# Mutating a minibinder against a Burkholderia DUF2827 protein

The target is a DUF2827 family protein from Burkholderia, possibly a single domain of it.

Target sequence: YEPGKPRWRVTMFEPNICMVKTSVIPMLVAEEAYRAQPSFLEFVRVCNTLHLKEHATFVHFAKSLDIVNHGITTFESRYAVYEFMAAYGDAVVSHTWENAQNYLYYELLYGDYPLIHNSPFLGKAGYFYPDFDCQAGGRALLKAFAEHDANLEAYREQSRHVLSAVSIYNPENVAAYTDAIATLYRDA

The binder is a 65-residue miniprotein with this starting sequence: MKFKSISEVADALANSKDPQSRELAEMIREGKFTPRQAEKLAKGYLYDNEPEILEAFEKFVKENQ

Modelled complex:
């Protein structure tokens, strides 16, 4: 993460398991933040969605959003999260439906990237919004934009707590079967 | 068909034979979506399957701006 940006490049890396449903919550979160404060947002990149550009359900949802209609959203293929964020991203908005994204969360927290999320498993790390509350998610994203750089050491401390706890726990003992870090600990 | 609340939309969708419409019902029931946000989801989720529900929902949102 590089502090001091006057506007943020917001990115989403939702998995391809339930494609339209998964990406729609983070897109609505970014939409709420954009509607409240358009000036903070440089652009939105929605990864793992390039193949959905031909999908009627996804296309009709996306075309209903100001972030799309105002020309600041792009739909991208699959990328390595670390490399993509180093080159193109400032903050990530995420949605936990089936725990498919724990690798995503740990990579982002390790890199000090602002993570706007609704995971019940991250403690105080990131910027939390409850459930599918996209209004709360939009507020969390704008809070992160306003405060992340000034609070970076506290953010790192919360991230270290989560990353330390994960390194101690076997996925079989902590994670429900839906915990995405299970791929790192394949002895489940 | 006419809806007076977002809860009535979710109830109608929960009885749909279309699995994607039932998924939208679950999202609406669990989320704190404004009517406008839920309509955006409905434009995607109901595109081919529940046109009467979608039309009634769009009318509900327009009347309650």
């Amino acid at each position: 993460y590089e502090p001091g940006k006057p506007r943020w490049r917001v990115t989403m890396f939702e998995p391809n398991i339930c494609m339209v449903k998964t990406s729609v919550i983070p897109m609505l979160v970014a939409e709420e933040a954009y509607r409240a404060q358009p000036s903070f947002l440089e652009f939105v990149r929605v990864c793992n969605t390039l193949h959905l550009k031909e999908h009627a359900t996804f296309v009709h949802f996306a075309k209903s959003l100001d972030i799309v209609n105002h020309g600041i959203t792009t739909f991208e293929s699959r990328y390595a999260v670390y490399e993509f964020m180093a080159a193109y991203g400032d903050a990530v908005v995420s949605h936990t439906w089936e725990n498919a994204q724990n690798y995503l969360y740990y990579e982002l927290l390790y890199g000090d990237y602002p993570l706007i999320h609704n995971s019940p498993f991250l403690g105080k790390a990131g910027y939390f919004y409850p459930d599918f509350d996209c209004q709360a998610g939009g507020r969390a994203l704008l809070k992160a934009f306003a405060e992340h750089d000034a609070n970076l050491e506290a953010y790192r401390e919360q991230s270290r707590h989560v990353l330390s706890a994960v390194s101690i726990y076997n996925p079989e003992n902590v994670a429900a079967y839906t915990d995405a870090i299970a791929t790192l600990y394949r002895d489940a | 068909m006419k809806f007076k609340s977002i809860s009535e939309v979710a109830d109608a969708l929960a009885n749909s034979k279309d699995p994607q419409s039932r998924e939208l019902a679950e999202m609406i029931r669990e989320g704190k979506f404004t009517p406008r946000q839920a309509e955006k989801l409905a434009k995607g989720y109901l595109y081919d399957n529940e046109p009467e529900i979608l039309e009634a929902f769009e009318k509900f949102v327009k009347e309650n701006q």

The target's site combines hydrophobic side chains (V24, I25, L28, F61, L65, F132), a charged patch (E31, E32, R35) and the polar residues T57, H60 and S64. The binder meets it with its second and third helices and neighbouring loops.

All structures and binding effects here are computed, not measured. Each mutant is compared with the parent sequence, the best design up to that point, and mutations always refer to the binder.

## R36Y

Against the target, the R36Y mutant is predicted to perform far better than the starting design. Binder R36, in helix 3, sits close to the like charge of target R35. Tyrosine lies against R35 and E31 and hydrogen-bonds to E31, so the gain probably comes from replacing repulsion with a complementary contact. This mutant becomes the parent sequence.

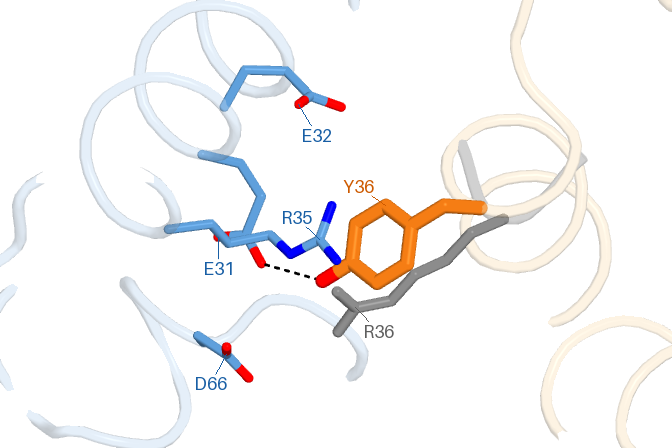
R36Y beside target E31, E32, R35 and D66, with the old side chain gray, the new one orange and target residues blue. Dashes in these pictures mark polar contacts in a single prediction; some don't hold up in repeat predictions, and the text doesn't count them.

## Q20E, K40R, K43E and Y47K

With Q20E, K40R, K43E and Y47K, predicted binding gets worse. Binder position 20 trades its hydrogen bond to target T57 for contact with M19, and position 43 all but leaves target S64. Binder R40 and K47 keep their predecessors' partners. No single cause can be isolated, and the parent stays.

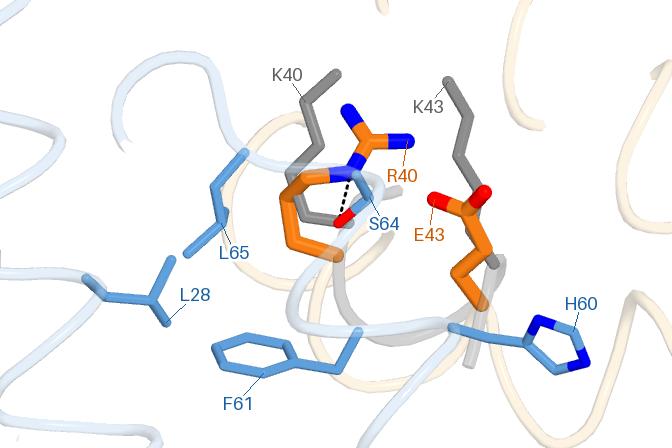
K40R and K43E near target L28, H60, F61, S64 and L65.

## Y47T

In the event of Y47T, affinity is expected to stay put. Threonine in this loop touches target H60 as tyrosine does, and binder D48 gains a hydrogen bond to H60. The ring appears dispensable, but the mutation is not kept.

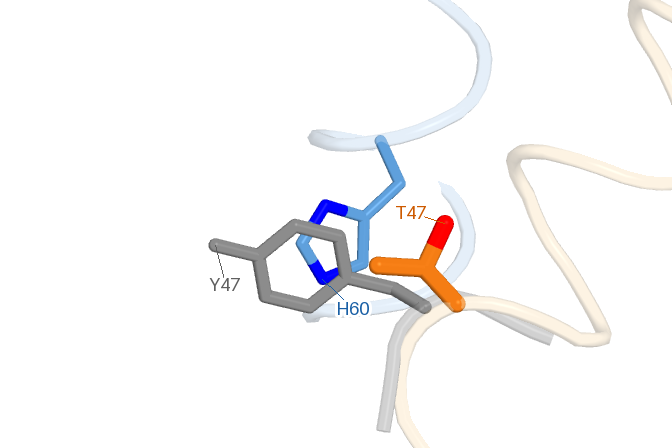
Y47T beside target H60.

## K4S, Q20E, K40R and K43E

Given K4S, Q20E, K40R and K43E, the model expects essentially unaltered binding. Binder position 4 has no steady target contact, E20 again leaves target T57 for M19, and E43 moves from target S64 to H60. The three mutations shared with the earlier, poorer mutant are thus tolerable in this combination. The parent stays.

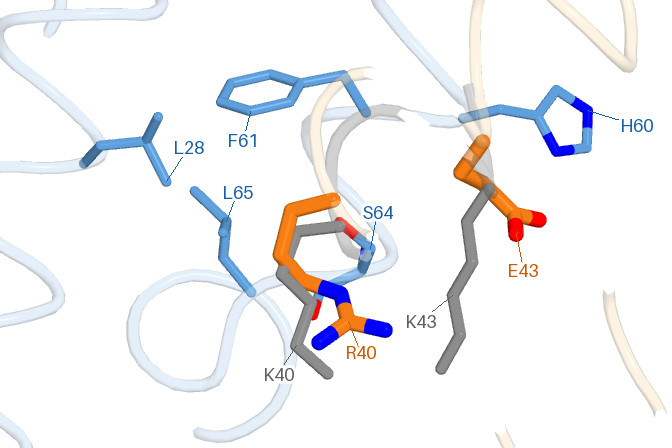
K40R and K43E with target L28, H60, F61, S64 and L65.

## Q20W, Y36K, L41V and K43R

Carrying Q20W, Y36K, L41V and K43R, the binder is predicted to be far weaker than the parent, and it cannot be placed reliably. Y36K restores a positive charge near target R35, L41V shortens a side chain touching target F61, and Q20W puts bulk beside target T57. Any of these could contribute, and all four mutations are dropped.

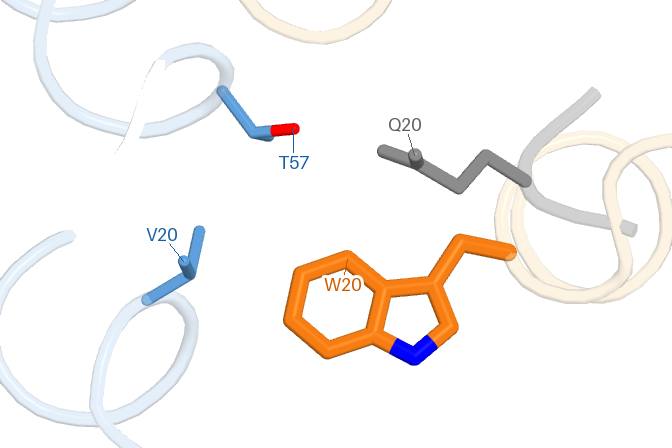
Q20W near target V20 and T57, with the mutant laid onto the earlier design's pose.

## L13V, Q20S, E30K and Y47K

Assuming the binder acquires L13V, Q20S, E30K and Y47K, the modelled complex is more stable. Binder S20 preserves the hydrogen bond to target T57, K30 reaches target F132, and K47 stays against target H60, to which binder D48 now hydrogen-bonds. Binder V13 has no steady target contact. Credit belongs to the set, which forms the new parent sequence and shows that Y47K is not always harmful.

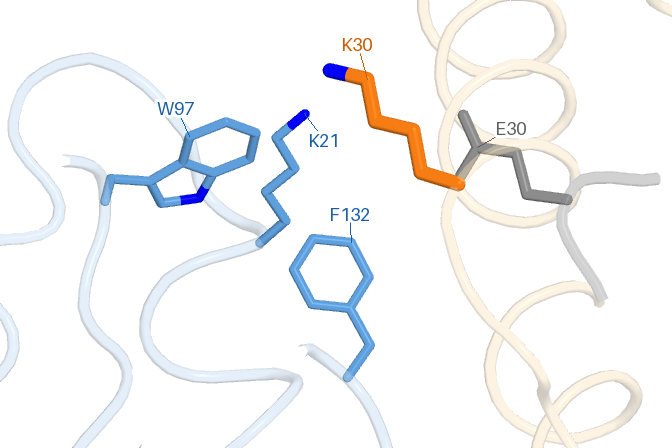
E30K near target K21, W97 and F132.

## L41M, K43T, G44P and D48E

The L41M, K43T, G44P and D48E mutant is predicted to perform far worse than the parent, with no dependable binding geometry. In the parent, binder L41 rests on target V24, L28 and F61, while G44 lies close to the target helix bearing T57 and H60. Proline could distort binder helix 3 here, though the other mutations may share the blame. None is kept.

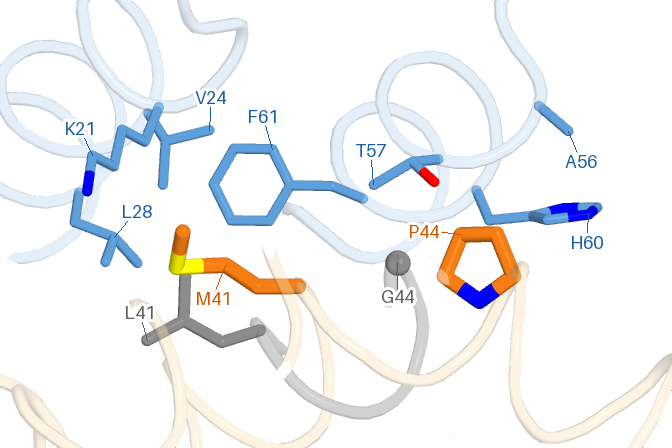
L41M and G44P near target K21, V24, L28, A56, T57, H60 and F61, with the mutant laid onto the earlier design's pose.

## S20E

When it comes to S20E, predicted binding stays where it was. Glutamate still touches target T57 but loses serine's hydrogen bond, suggesting that this bond is optional. The parent keeps S20.

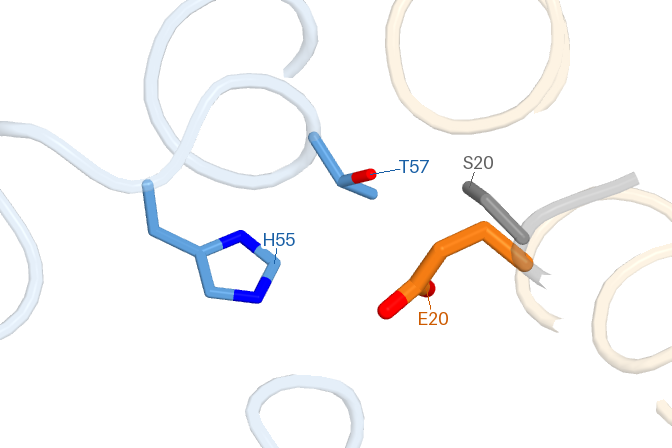
S20E beside target H55 and T57.

## K40E

With K40E, affinity is predicted to decrease. Binder K40 stretches across target F61, S64 and L65 and hydrogen-bonds to the S64 backbone. Glutamate bonds to target H60 instead and leaves F61 and L65. The binder shifts, and its F33 loses target F132. A shorter, acidic side chain seems poorly suited to spanning this hydrophobic patch, and K40E is dropped.

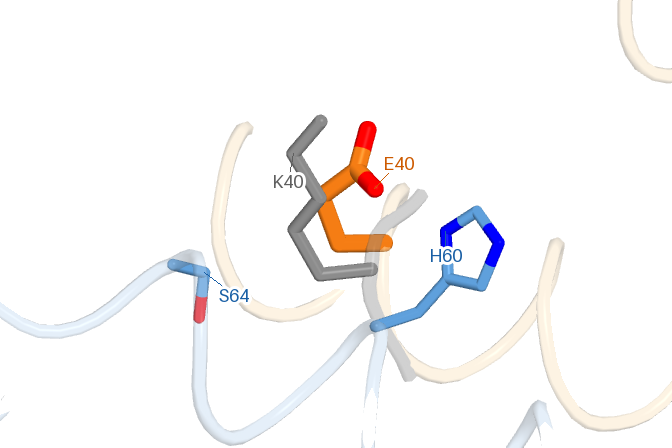
K40E near target H60 and S64, with the old binder laid onto the new pose.

## K40R and E52D

Given K40R and E52D, the model expects improved binding. Arginine, also long and basic, retains lysine's contacts with target F61, S64 and L65, including the bond to the backbone. Binder position 52, in helix 4, has no steady target contact in either form. The contacts do not explain the gain, and both mutations enter the parent sequence.

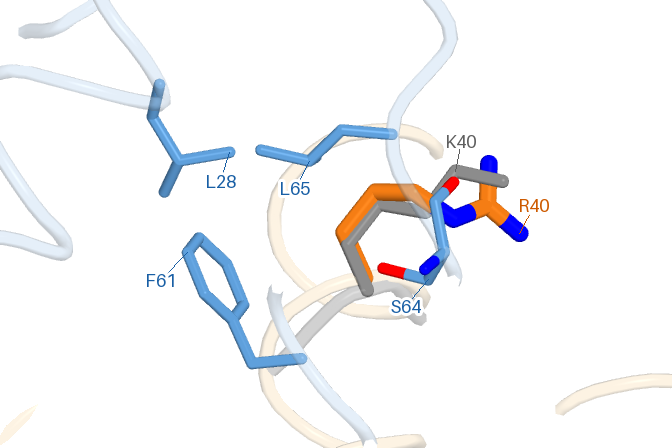
K40R with target L28, F61, S64 and L65.

## K32R, R40W, Y45N and D48S

Carrying K32R, R40W, Y45N and D48S, the binder is expected to be far weaker, and its position becomes uncertain. The mutations replace binder R40 at target S64, Y45 at target T57 and D48 at target H60 all at once. Disturbing so much of the interface may be too costly, and the parent stays.

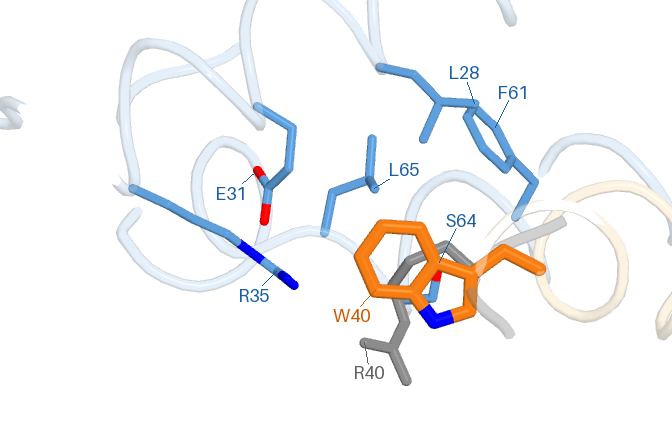
R40W near target L28, E31, R35, F61, S64 and L65.

## Q37M and D48Y

If the binder acquires Q37M and D48Y, the modelled complex is less stable. Binder M37 touches target L28, E32, C134 and Q135, but cannot reproduce glutamine's hydrogen bond to E32. Binder Y48 loses the bond to target H60. Broader packing apparently fails to repay the lost polar contacts, and neither mutation is kept.

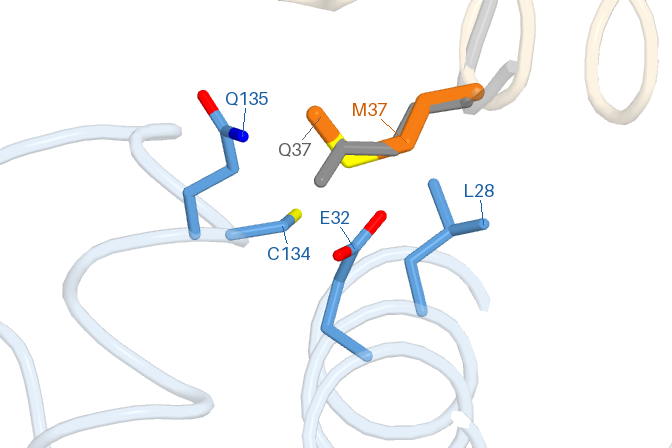
Q37M among target L28, E32, C134 and Q135.

## G31S and K47R

Against the target, the G31S and K47R mutant is predicted to perform far worse than the parent. Binder S31 gains a hydrogen bond to the backbone of target F132, R47 stays against target H60, and binder L41 loses target V24. These changes hardly explain so large a decline. The loop may need glycine's conformational freedom, but that is untested alone. The parent stays.

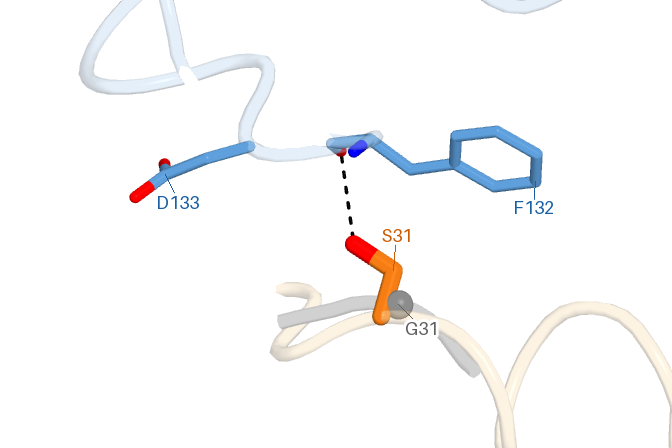
G31S beside target F132 and D133.

## Y36I, Q37N, Y45W and K47R

With Y36I, Q37N, Y45W and K47R, predicted binding gets much worse. Binder I36 loses target E31 and R35, and the shorter N37 bonds to the backbone of target F132 instead of to E32. Binder W45 takes up target H60 as R47 leaves it. The binder shifts, its R40 losing target F61 and S64. Positions 36 and 37 may help hold helix 3 in place, and the mutant is discarded.

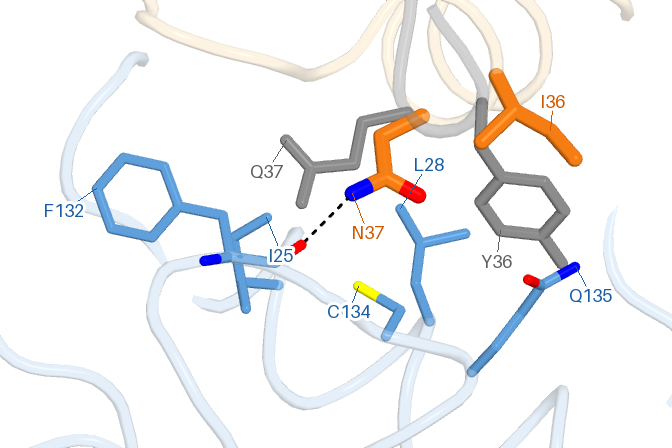
Q37N and Y36I near target I25, L28, F132, C134 and Q135, with the old binder laid onto the new pose.

## S20L, Q37Y, R40Y and G44H

In the event of S20L, Q37Y, R40Y and G44H, predicted affinity falls sharply, and no reliable complex emerges. Three rings enter the contact face of binder helix 3, one replacing a glycine close to target T57, H60 and F61. Crowding is a plausible cause, and the parent stays.

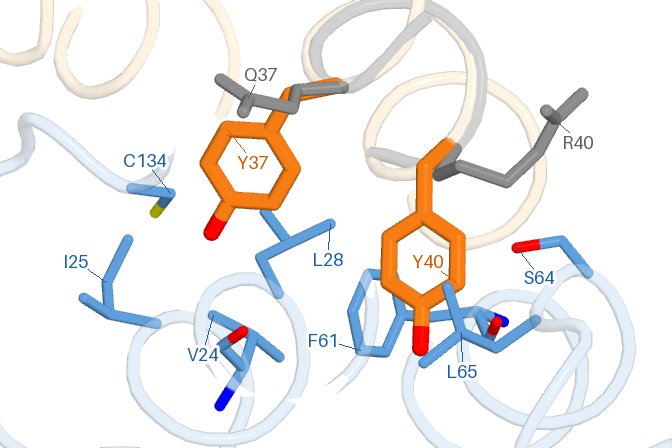
R40Y and Q37Y near target V24, I25, L28, F61, S64, L65 and C134, with the mutant laid onto the earlier design's pose.

## S20N, E23Q, Q37M and R40L

Given S20N, E23Q, Q37M and R40L, the model expects greatly diminished binding. Binder positions 20 and 23 change little in their contacts. However, binder M37 lacks the hydrogen bond to target E32, L40 misses target F61, and Y36 loses target E31. Hydrophobic side chains seem poor substitutes on this mixed surface, and the mutant is dropped.

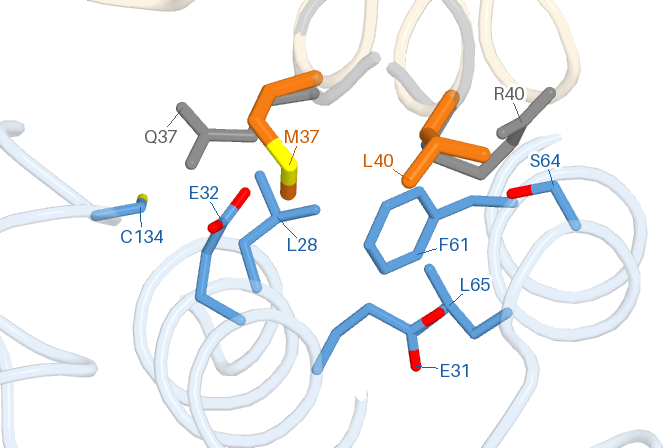
R40L and Q37M with target L28, E31, E32, F61, S64, L65 and C134.

## M27L, Q37V, R40S and K47N

Carrying M27L, Q37V, R40S and K47N, the binder is predicted to be far weaker than the parent. Binder L27 reaches target W97 and F132, and S40 and N47 hydrogen-bond to target S64 and H60, respectively. Yet serine misses target F61 and L65, V37 cannot bond to target E32, and binder F33 loses target I25 and F132. The new contacts apparently do not offset these losses, so the parent stays.

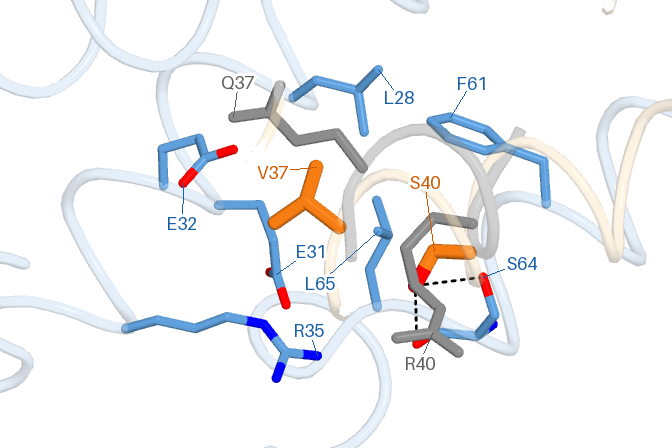
R40S and Q37V with target L28, E31, E32, R35, F61, S64 and L65.

## K30F and Y36D

Assuming K30F and Y36D, the modelled complex is less stable. Binder F30 touches target F132. Binder D36 forms a salt bridge with target R35 but approaches the like charge of E32, while binder R40 leaves target F61 for E31. A patch bearing both charges may suit neutral tyrosine better than a side chain of either sign. Neither mutation is kept.

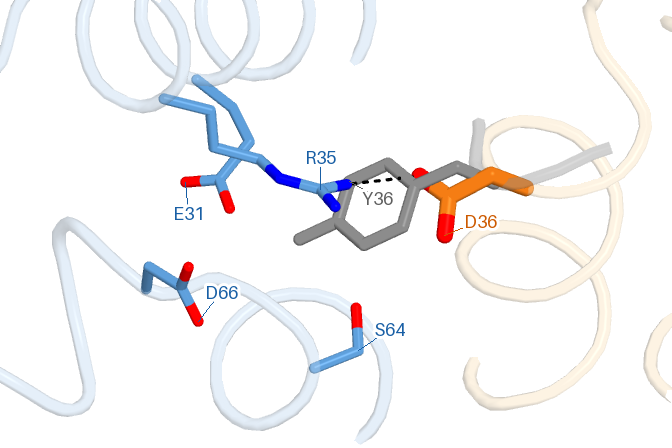
Y36D near target E31, R35, S64 and D66.

## The final design

The best design carries L13V, Q20S, E30K, R36Y, K40R, Y47K and E52D. It is predicted to bind far better than the starting design, with a confidently modelled interface.

Final sequence: MKFKSISEVADAVANSKDPSSRELAEMIRKGKFTPYQAERLAKGYLKDNEPDILEAFEKFVKENQ

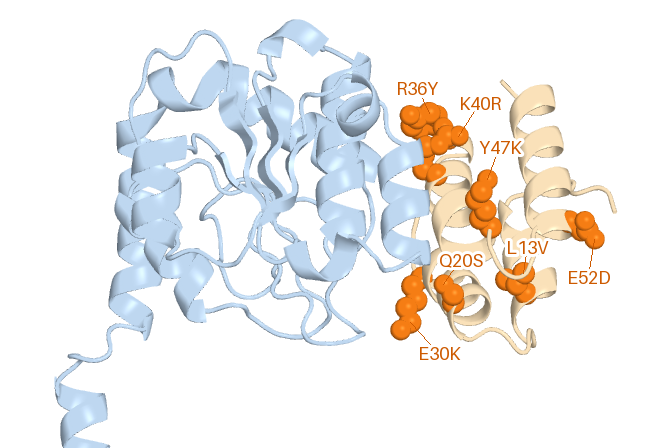
The final complex, with the target pale blue, the binder pale orange and side chains that differ from the start as orange spheres.

## What the target wants

The predictions favor an interface built around binder helix 3. The clearest preferences, each supported by a single mutation, are tyrosine over arginine at position 36, facing target E31 and R35, and a long basic side chain over glutamate at 40, spanning target F61, S64 and L65.

The best design also keeps hydrophobic F33 against target I25 and F132, and L41 against target V24, L28 and F61. Binder Q37 and D48 hydrogen-bond to target E32 and H60, respectively, while binder K43 and Y45 rest on target S64 and T57. Binder positions 20 and 47 appear more tolerant, accepting several polar residues.

The predictions disfavor charge at binder position 36 and glutamate at 40. On the weaker evidence of combined mutations, they also argue against short, hydrophobic or aromatic replacements at 40, giving up glutamine at 37, and replacing the glycines at 31 and 44.